A phenylalanine on a helix, with acidic neighbours on either side, is the landmark of this site on 2-amino-4-hydroxy-6-hydroxymethyldihydropteridine diphosphokinase from Actinomycetota. The rest of the site is largely strands and loops carrying aromatic and charged side chains.

The target sequence: MSNGPFDIDVDTLGNMRPISKVVFSFGSNQGDSPAILTRAVEVLAETPDLIVVDVSPVYQTPFQGDGPEQDDYLNLVVLAESTLEPMTLLDRAFAIEESFGRERTVPNGPRTLDIDIIMVGKRTSEEDIELPHPRAHERAFVLVPWLDIDPTGEIAGAGPIAELVKHVDRTGVIRRDDIVIANPGRR

The starting binder, a nanobody of 121 residues: QVQLVESGGALVQPGGSLRLSCAASGFTISGYRMRWYRQAPGKEREWVAYIIGSFGSTSYEDSVKGRFTISRDDARNTVYLQMNSLKPEDTAVYYCAKDFGLNGDIEGFSWGQGTQVTVSS

A model of the two together, with the target as the first chain:
Amino acid sequence: MSNGPFDIDVDTLGNMRPISKVVFSFGSNQGDSPAILTRAVEVLAETPDLIVVDVSPVYQTPFQGDGPEQDDYLNLVVLAESTLEPMTLLDRAFAIEESFGRERTVPNGPRTLDIDIIMVGKRTSEEDIELPHPRAHERAFVLVPWLDIDPTGEIAGAGPIAELVKHVDRTGVIRRDDIVIANPGRR
Amino acid sequence: QVQLVESGGALVQPGGSLRLSCAASGFTISGYRMRWYRQAPGKEREWVAYIIGSFGSTSYEDSVKGRFTISRDDARNTVYLQMNSLKPEDTAVYYCAKDFGLNGDIEGFSWGQGTQVTVSS
């Protein structure tokens, strides 16, 4: 018996596509980031063949790049279930980012919205899209919000996120309970 | 290991055309947002165009829209930038990049060495 109602056993379903657990990381550090993140989660939830299962608390995290001085990020993690292929999920994430992306003209500058695919089921891929995301296991802004909503989560090849989070730098990672972004699927 | 090798940069007259190539190895380009950037002398590196996804969706910076075309050949693992109606303002080193950052972090980008484009009479 799996740990959830969403088994991915394709062979027993016949004409149905496999249902995969998908983990997304959302980030924003330009514009009205709470409103942007709220709308982005709503738009993701409108995706055919995708169900938003849970949305993490929002975290404020320090900008860690080498680019111009920038405000902190607001980050969250979205758990979803989907029968979509990884490249379709990537295309969808890209389309959502682009609906907010007109202001980006400088490399490593402020970002209105970033949506990254962390994992799609237990897939490991080096061909079309690298899965799991190869840097996710190193980033508190991914692991901390994810752990809040998925205590048994794992990254293939790296292990349980509950263990991984003990080894990342959490300095400046602040839970923002004053910013609430609801799961649109639980209205 | 990821490698990106740009080529095709040259000296051209205003109104001329060039096609830049970016040969990629160590990864499959269709799984990533592949980008062209440029850096003029004394200026910040700026985004020019990108191509992404299974359908090869494209986007362009406003000053090049209608003049430049990004494309790719998945079988050759190569990205192209066709540059038409070139202007002196297009003079720059052009870089190909693989975008794989979290939070859009440029540290996740892999960059080529660049190819020089010079537009002058």

Every structure here is modelled and every binding effect predicted, not measured. Numbering runs sequentially along each chain, without an antibody scheme.

At the start, the binder's Arg33 and Ile52 rest on that phenylalanine, target Phe94, while CDR3 reaches toward target Tyr73, His133 and Phe141. Each step makes one swap in the baseline, the best binder so far.

## Step 1: Gly104 to tyrosine

We begin with tyrosine in place of Gly104, a CDR3 residue whose backbone hydrogen-bonds to target Asp114. The model says this strengthens the interface, and the swap is kept. Tyr104 lies against target Pro110 and Arg111, and its backbone bonds to target Gln70 and Tyr73. The ring probably supplies packing that glycine cannot, though the whole pose shifts too.

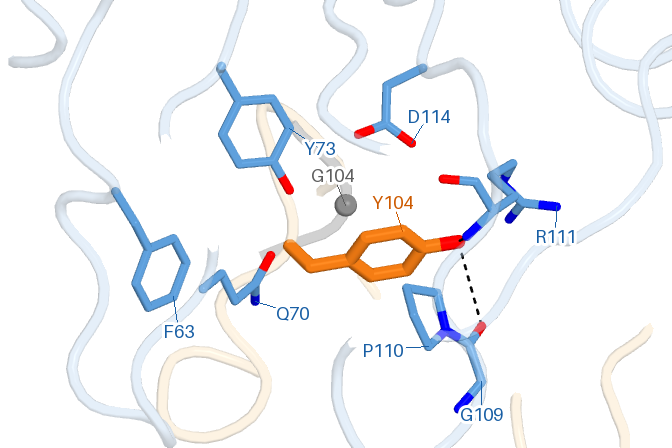
Tyrosine (orange) in place of Gly104 (gray), with target residues including Tyr73, Pro110 and Arg111 in blue. Dashes in these pictures mark polar contacts in a single prediction; the description keeps to bonds found in a majority of the models.

## Step 2: Gly53 to serine

Consider serine in place of Gly53 in CDR2, which only grazes target Asp91 and Phe94. It hurts predicted binding badly. The binder no longer has a reliable pose, so there are no contacts to read. Perhaps the loop needs glycine's small size or backbone freedom.

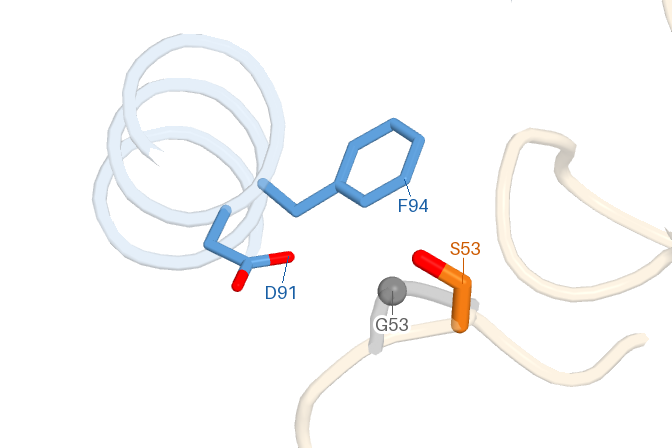
Serine in place of Gly53, with target Asp91 and Phe94.

## Step 3: Phe100 to glutamine

Glutamine goes in place of Phe100 in CDR3, which leans on target Pro134 and Arg135 and bonds through its backbone to target His133. Set against the target, the variant shows a loss in computed affinity. The backbone bond survives, but the ring's packing is gone, apparently without enough in return.

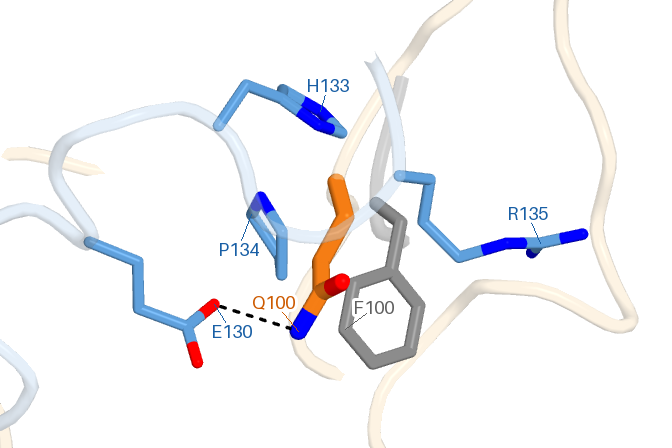
Glutamine in place of Phe100, with target His133, Pro134 and Arg135.

## Step 4: Phe100 to asparagine

Asparagine in place of Phe100 removes the same ring from target Pro134 and Arg135. This variant's predicted binding is stronger than the baseline's, and it carries forward. Asn100 keeps the bond to target His133, while binder Thr28 gains a backbone bond with target Glu127 and binder Asp105 meets target Phe63. Since glutamine has the same amide, the shorter side chain may be what lets the binder settle.

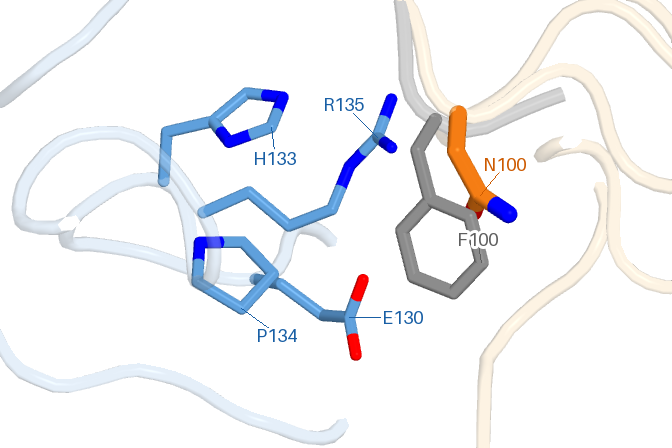
Asparagine in place of Phe100, with target His133, Pro134 and Arg135.

## Step 5: Asn103 to histidine

Next is histidine in place of Asn103 in CDR3, which sits against target Tyr73 and Phe141 and hydrogen-bonds to target Asn75. The model says the interface is about as strong as before, so asparagine stays. Histidine retains those contacts and adds target Phe63 and a bond to the backbone of target Gln64. The cost of burying a larger polar group may cancel the additions.

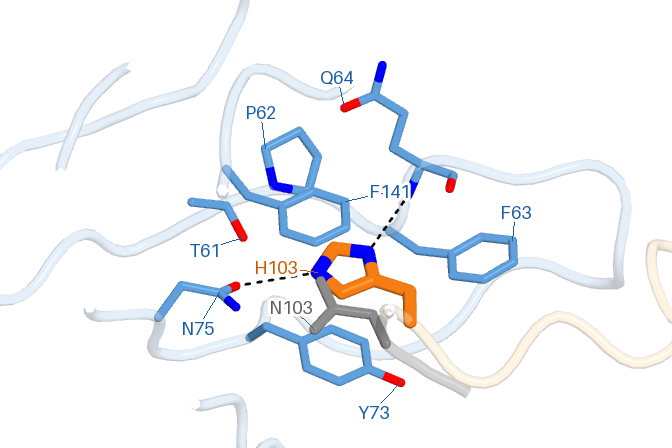
Histidine in place of Asn103, with target Phe63, Tyr73, Asn75 and Phe141.

## Step 6: Gly31 to leucine

Take leucine in place of Gly31 in CDR1, which just brushes target Met87, Leu90, Phe94 and Asp128. It hurts modelled binding. Leucine meets target Met87 and Ile129, but binder Thr28 loses its hydrogen bonds to target Glu127. The added bulk seems to displace more than it contributes in this pose.

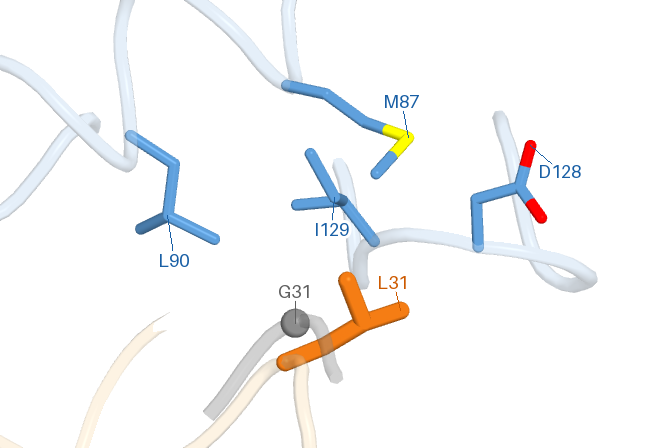
Leucine in place of Gly31, with target Met87, Leu90 and Ile129.

## Step 7: Ser54 to threonine

Threonine goes in place of Ser54 in CDR2, which hydrogen-bonds to target Asp91 through both backbone and side chain. The prediction for this variant is a loss in affinity. Only the side-chain bond remains, suggesting that the extra methyl disturbs a close fit around the carboxylate.

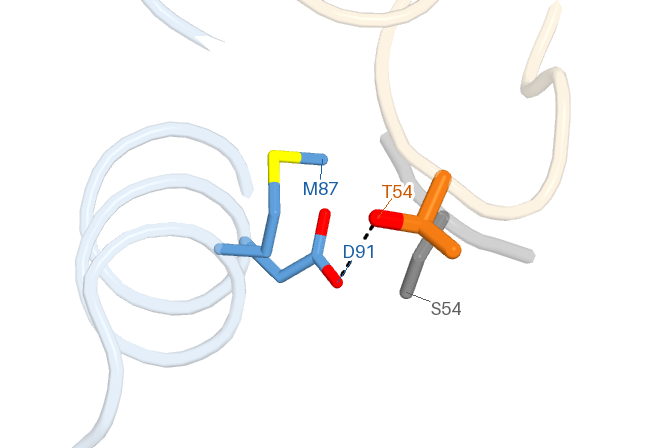
Threonine in place of Ser54, with target Met87 and Asp91.

## Step 8: Asn100 to aspartate

Aspartate in place of Asn100 puts a charge on the residue whose backbone holds target His133. Here the computed binding is weaker than the baseline's. The bond persists, but the new carboxylate lies near target Glu130. The two side chains are almost the same shape, so repulsion is the likely cause.

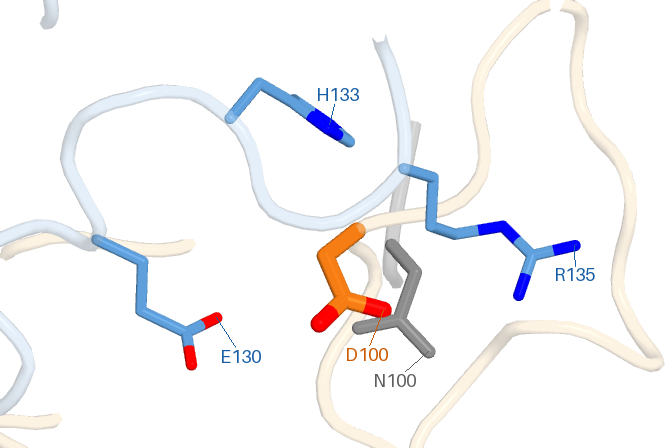
Aspartate in place of Asn100, with target Glu130, His133 and Arg135.

## Step 9: Phe55 to isoleucine

Now comes isoleucine in place of Phe55 in CDR2, whose ring scarcely reaches target Asp91. The model says the interface strengthens, and this becomes the baseline. Ile55 packs against target Asp91 and Phe94, and nearby binder Ser57 gains a hydrogen bond to target Glu98. A compact, branched hydrophobe appears to fit the helix better than the ring does.

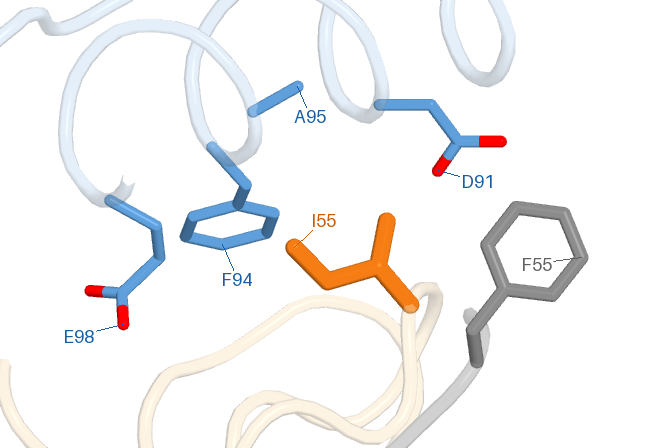
Isoleucine in place of Phe55, with the old binder laid onto the new pose beside target Asp91, Phe94 and Glu98.

## Step 10: Tyr50 to lysine

Let's look at lysine in place of Tyr50 in CDR2, which both lies against target Glu98 and hydrogen-bonds to it. It hurts predicted binding severely. Lysine forms a salt bridge with that glutamate, but binder Arg33 loses its own bridge to it. The new charge probably competes for a partner already engaged, while giving up the ring's packing.

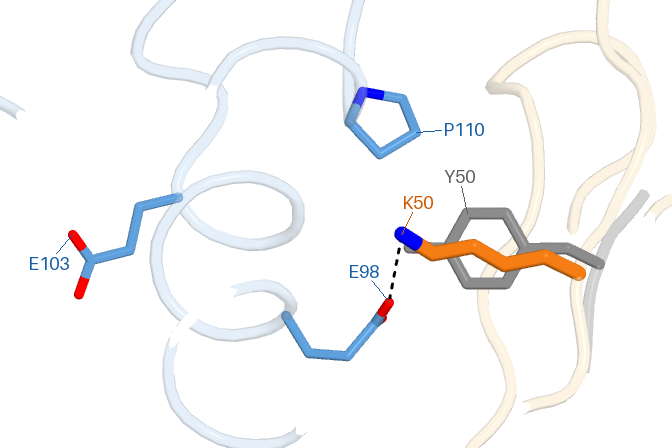
Lysine in place of Tyr50, with target Glu98, Glu103 and Pro110.

## Step 11: Ile55 to threonine

Threonine goes in place of Ile55, which rests on target Asp91 and Phe94. Assessed against the target, this variant has a large loss in predicted affinity. Threonine makes no lasting contact. It branches as isoleucine does, so the position seems to need the longer, nonpolar side chain.

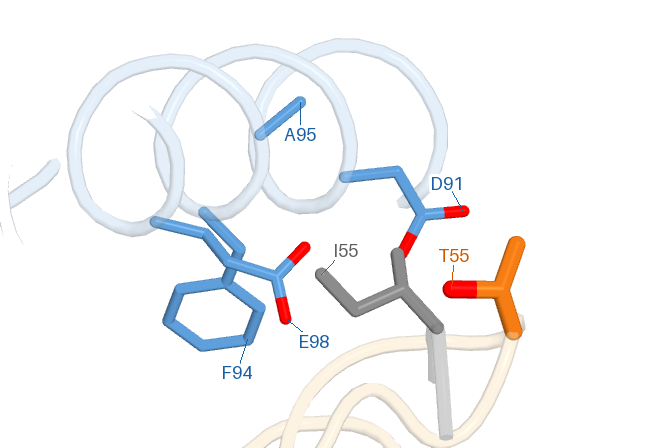
Threonine in place of Ile55, with target Asp91, Phe94 and Ala95.

## Step 12: Arg33 to asparagine

Asparagine in place of Arg33 changes the CDR1 residue that forms salt bridges with target Glu97 and Glu98. This variant's modelled binding is far weaker than the baseline's, and no dependable pose emerges. A short, neutral amide presumably cannot stand in for a long cation spanning two acids.

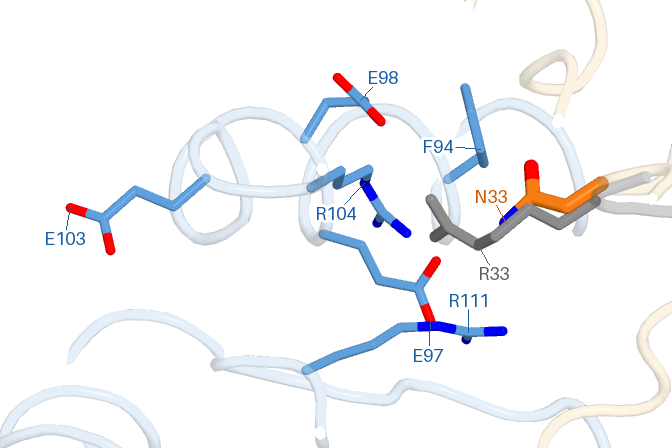
Asparagine in place of Arg33, with target Phe94, Glu97 and Glu98.

## Step 13: Tyr50 to proline

Here we have proline in place of Tyr50, the aromatic partner of target Glu98. The model says this weakens the interface. Proline has no consistent contact with the target, and binder Tyr32 loses its hold on target Glu130. Together with the lysine result, this suggests that tyrosine's uncharged mix of ring and hydroxyl suits the position.

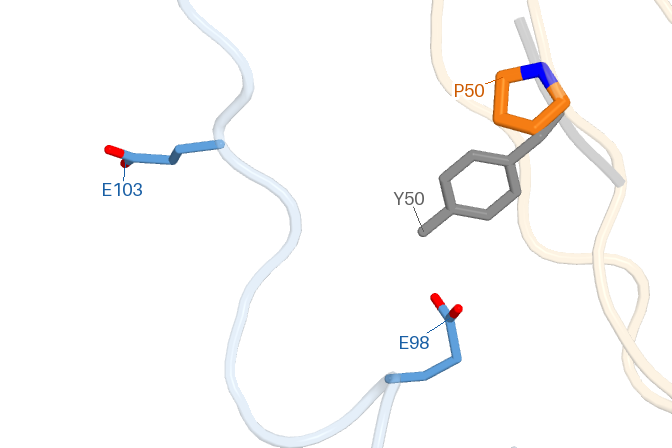
Proline in place of Tyr50, with target Glu98 and Glu103.

## Step 14: Ser57 to isoleucine

Consider isoleucine in place of Ser57 in CDR2, which touches target Glu98 and hydrogen-bonds to it. It hurts computed binding. Isoleucine still touches the glutamate but cannot bond to it, and binder Arg33 loses its salt bridge there. Covering a carboxylate while removing its polar partners is probably costly.

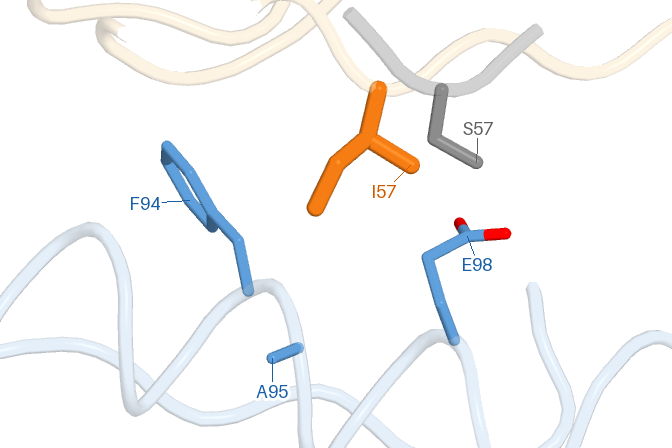
Isoleucine in place of Ser57, with target Phe94, Ala95 and Glu98.

## Step 15: Arg33 to leucine

Leucine goes in place of Arg33, the counter-charge to target Glu97 and Glu98. For this variant the prediction is a large loss in affinity. As with asparagine, the binder cannot be placed with confidence. Neither a polar nor a greasy substitute serves, which points to arginine's charge and reach.

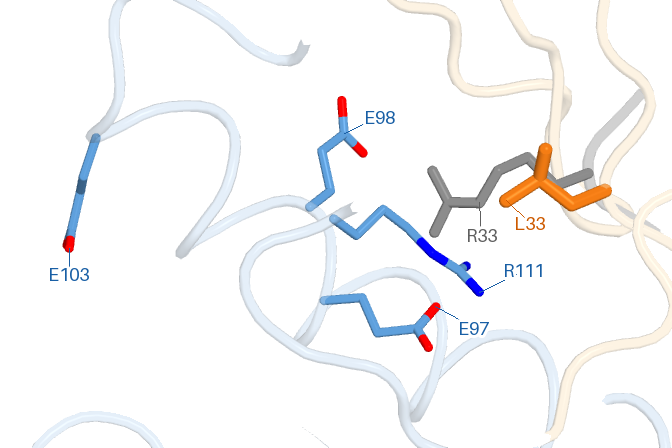
Leucine in place of Arg33, with target Glu97, Glu98 and Arg111.

## Step 16: Gly31 to leucine

Leucine in place of Gly31 comes up again, with the glycine now skimming target Leu90, Phe94, Asp128 and Ile129. Predicted binding is stronger than the baseline's, and the swap is kept. Leucine settles on target Leu90, Asp128 and Ile129, without the losses at binder Thr28 seen in step 6. The two baselines differ only at binder position 55, so isoleucine there probably seats the binder in a way that makes room for leucine.

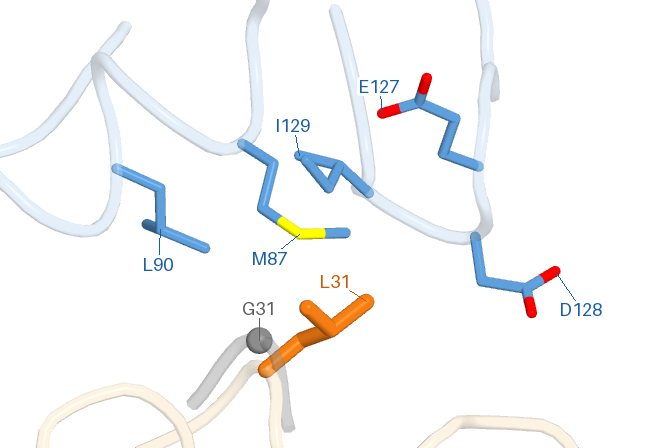
Leucine in place of Gly31, with target Leu90, Asp128 and Ile129.

## Step 17: Asp99 to glutamate

Next is glutamate in place of Asp99 in CDR3, which forms a salt bridge with target Arg111. The model says this greatly weakens the interface. The bridge remains, but the longer side chain brings its charge near target Asp114, and binder Tyr32, Trp47 and Ile55 lose contacts. One extra methylene seems enough to introduce repulsion and unsettle the fit.

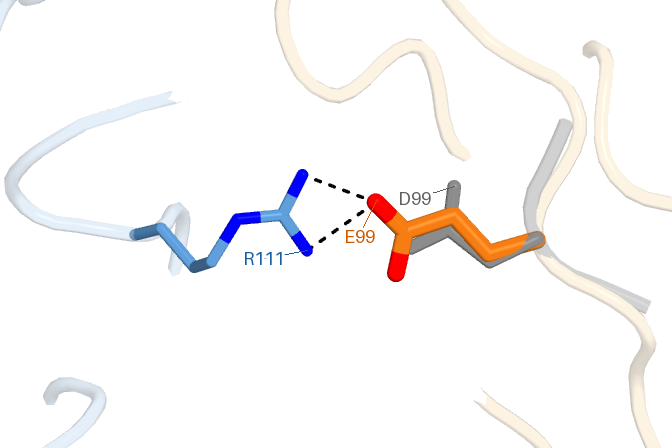
Glutamate in place of Asp99, with target Arg111.

## Step 18: Ser57 to glycine

Take glycine in place of Ser57, whose side chain hydrogen-bonds to target Glu98. It hurts predicted binding sharply. Glycine hardly reaches target Glu98 or Arg102, and binder Ile55 comes off target Asp91. Both substitutes for this serine lack its hydroxyl, which is probably what matters, and glycine may also loosen the loop.

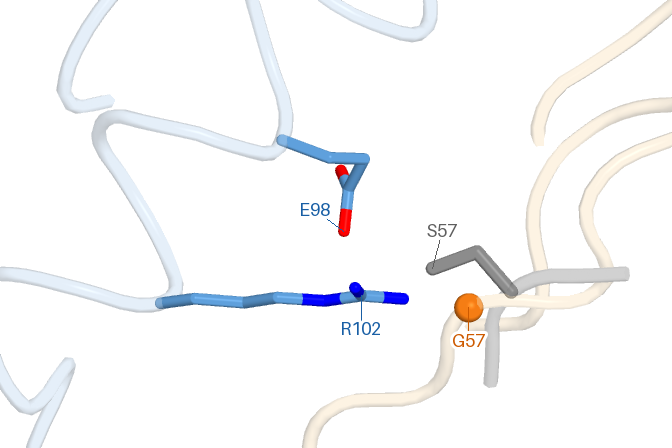
Glycine in place of Ser57, with target Glu98 and Arg102.

## What the target wants

The best design is the one from step 16, carrying Leu31, Ile55, Asn100 and Tyr104. It is predicted to bind far better than the start, and its interface is modelled with confidence.

Its sequence: QVQLVESGGALVQPGGSLRLSCAASGFTISLYRMRWYRQAPGKEREWVAYIIGSIGSTSYEDSVKGRFTISRDDARNTVYLQMNSLKPEDTAVYYCAKDNGLNYDIEGFSWGQGTQVTVSS

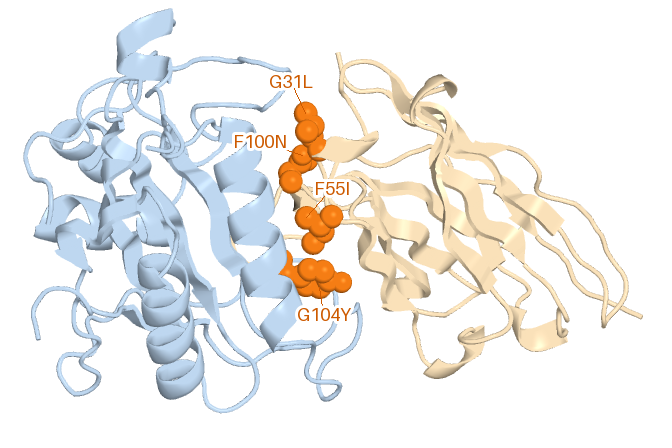
The whole final complex, with the target pale blue, the binder pale orange and the side chains that differ from the start as orange spheres.

Along the target's helix, the predictions favor polar partners for the acids and compact hydrophobes for the phenylalanine. Binder Arg33 bridges target Glu97 and Glu98, the hydroxyls of binder Tyr50 and Ser57 also hold target Glu98, and binder Ser54 bonds to target Asp91. Binder Ile52 and Ile55 cover target Phe94, with glycine preferred over serine at binder position 53. Leucine at binder position 31 adds packing, but its predicted benefit appears only with Ile55 present.

In CDR3, the predictions favor a short acid at position 99 facing target Arg111, a short neutral amide at 100 beside target His133, and tyrosine at 104 against target Gly109 and Pro110. Binder Leu102 and Asn103 pack against target Phe141, and histidine does about as well at 103.

They disfavor removing the arginine at binder position 33, setting a competing cation at 50, stripping the hydroxyl from 57, adding a branch at 54, shrinking 55 to a polar residue, and bringing negative charge near target Glu130 or Asp114.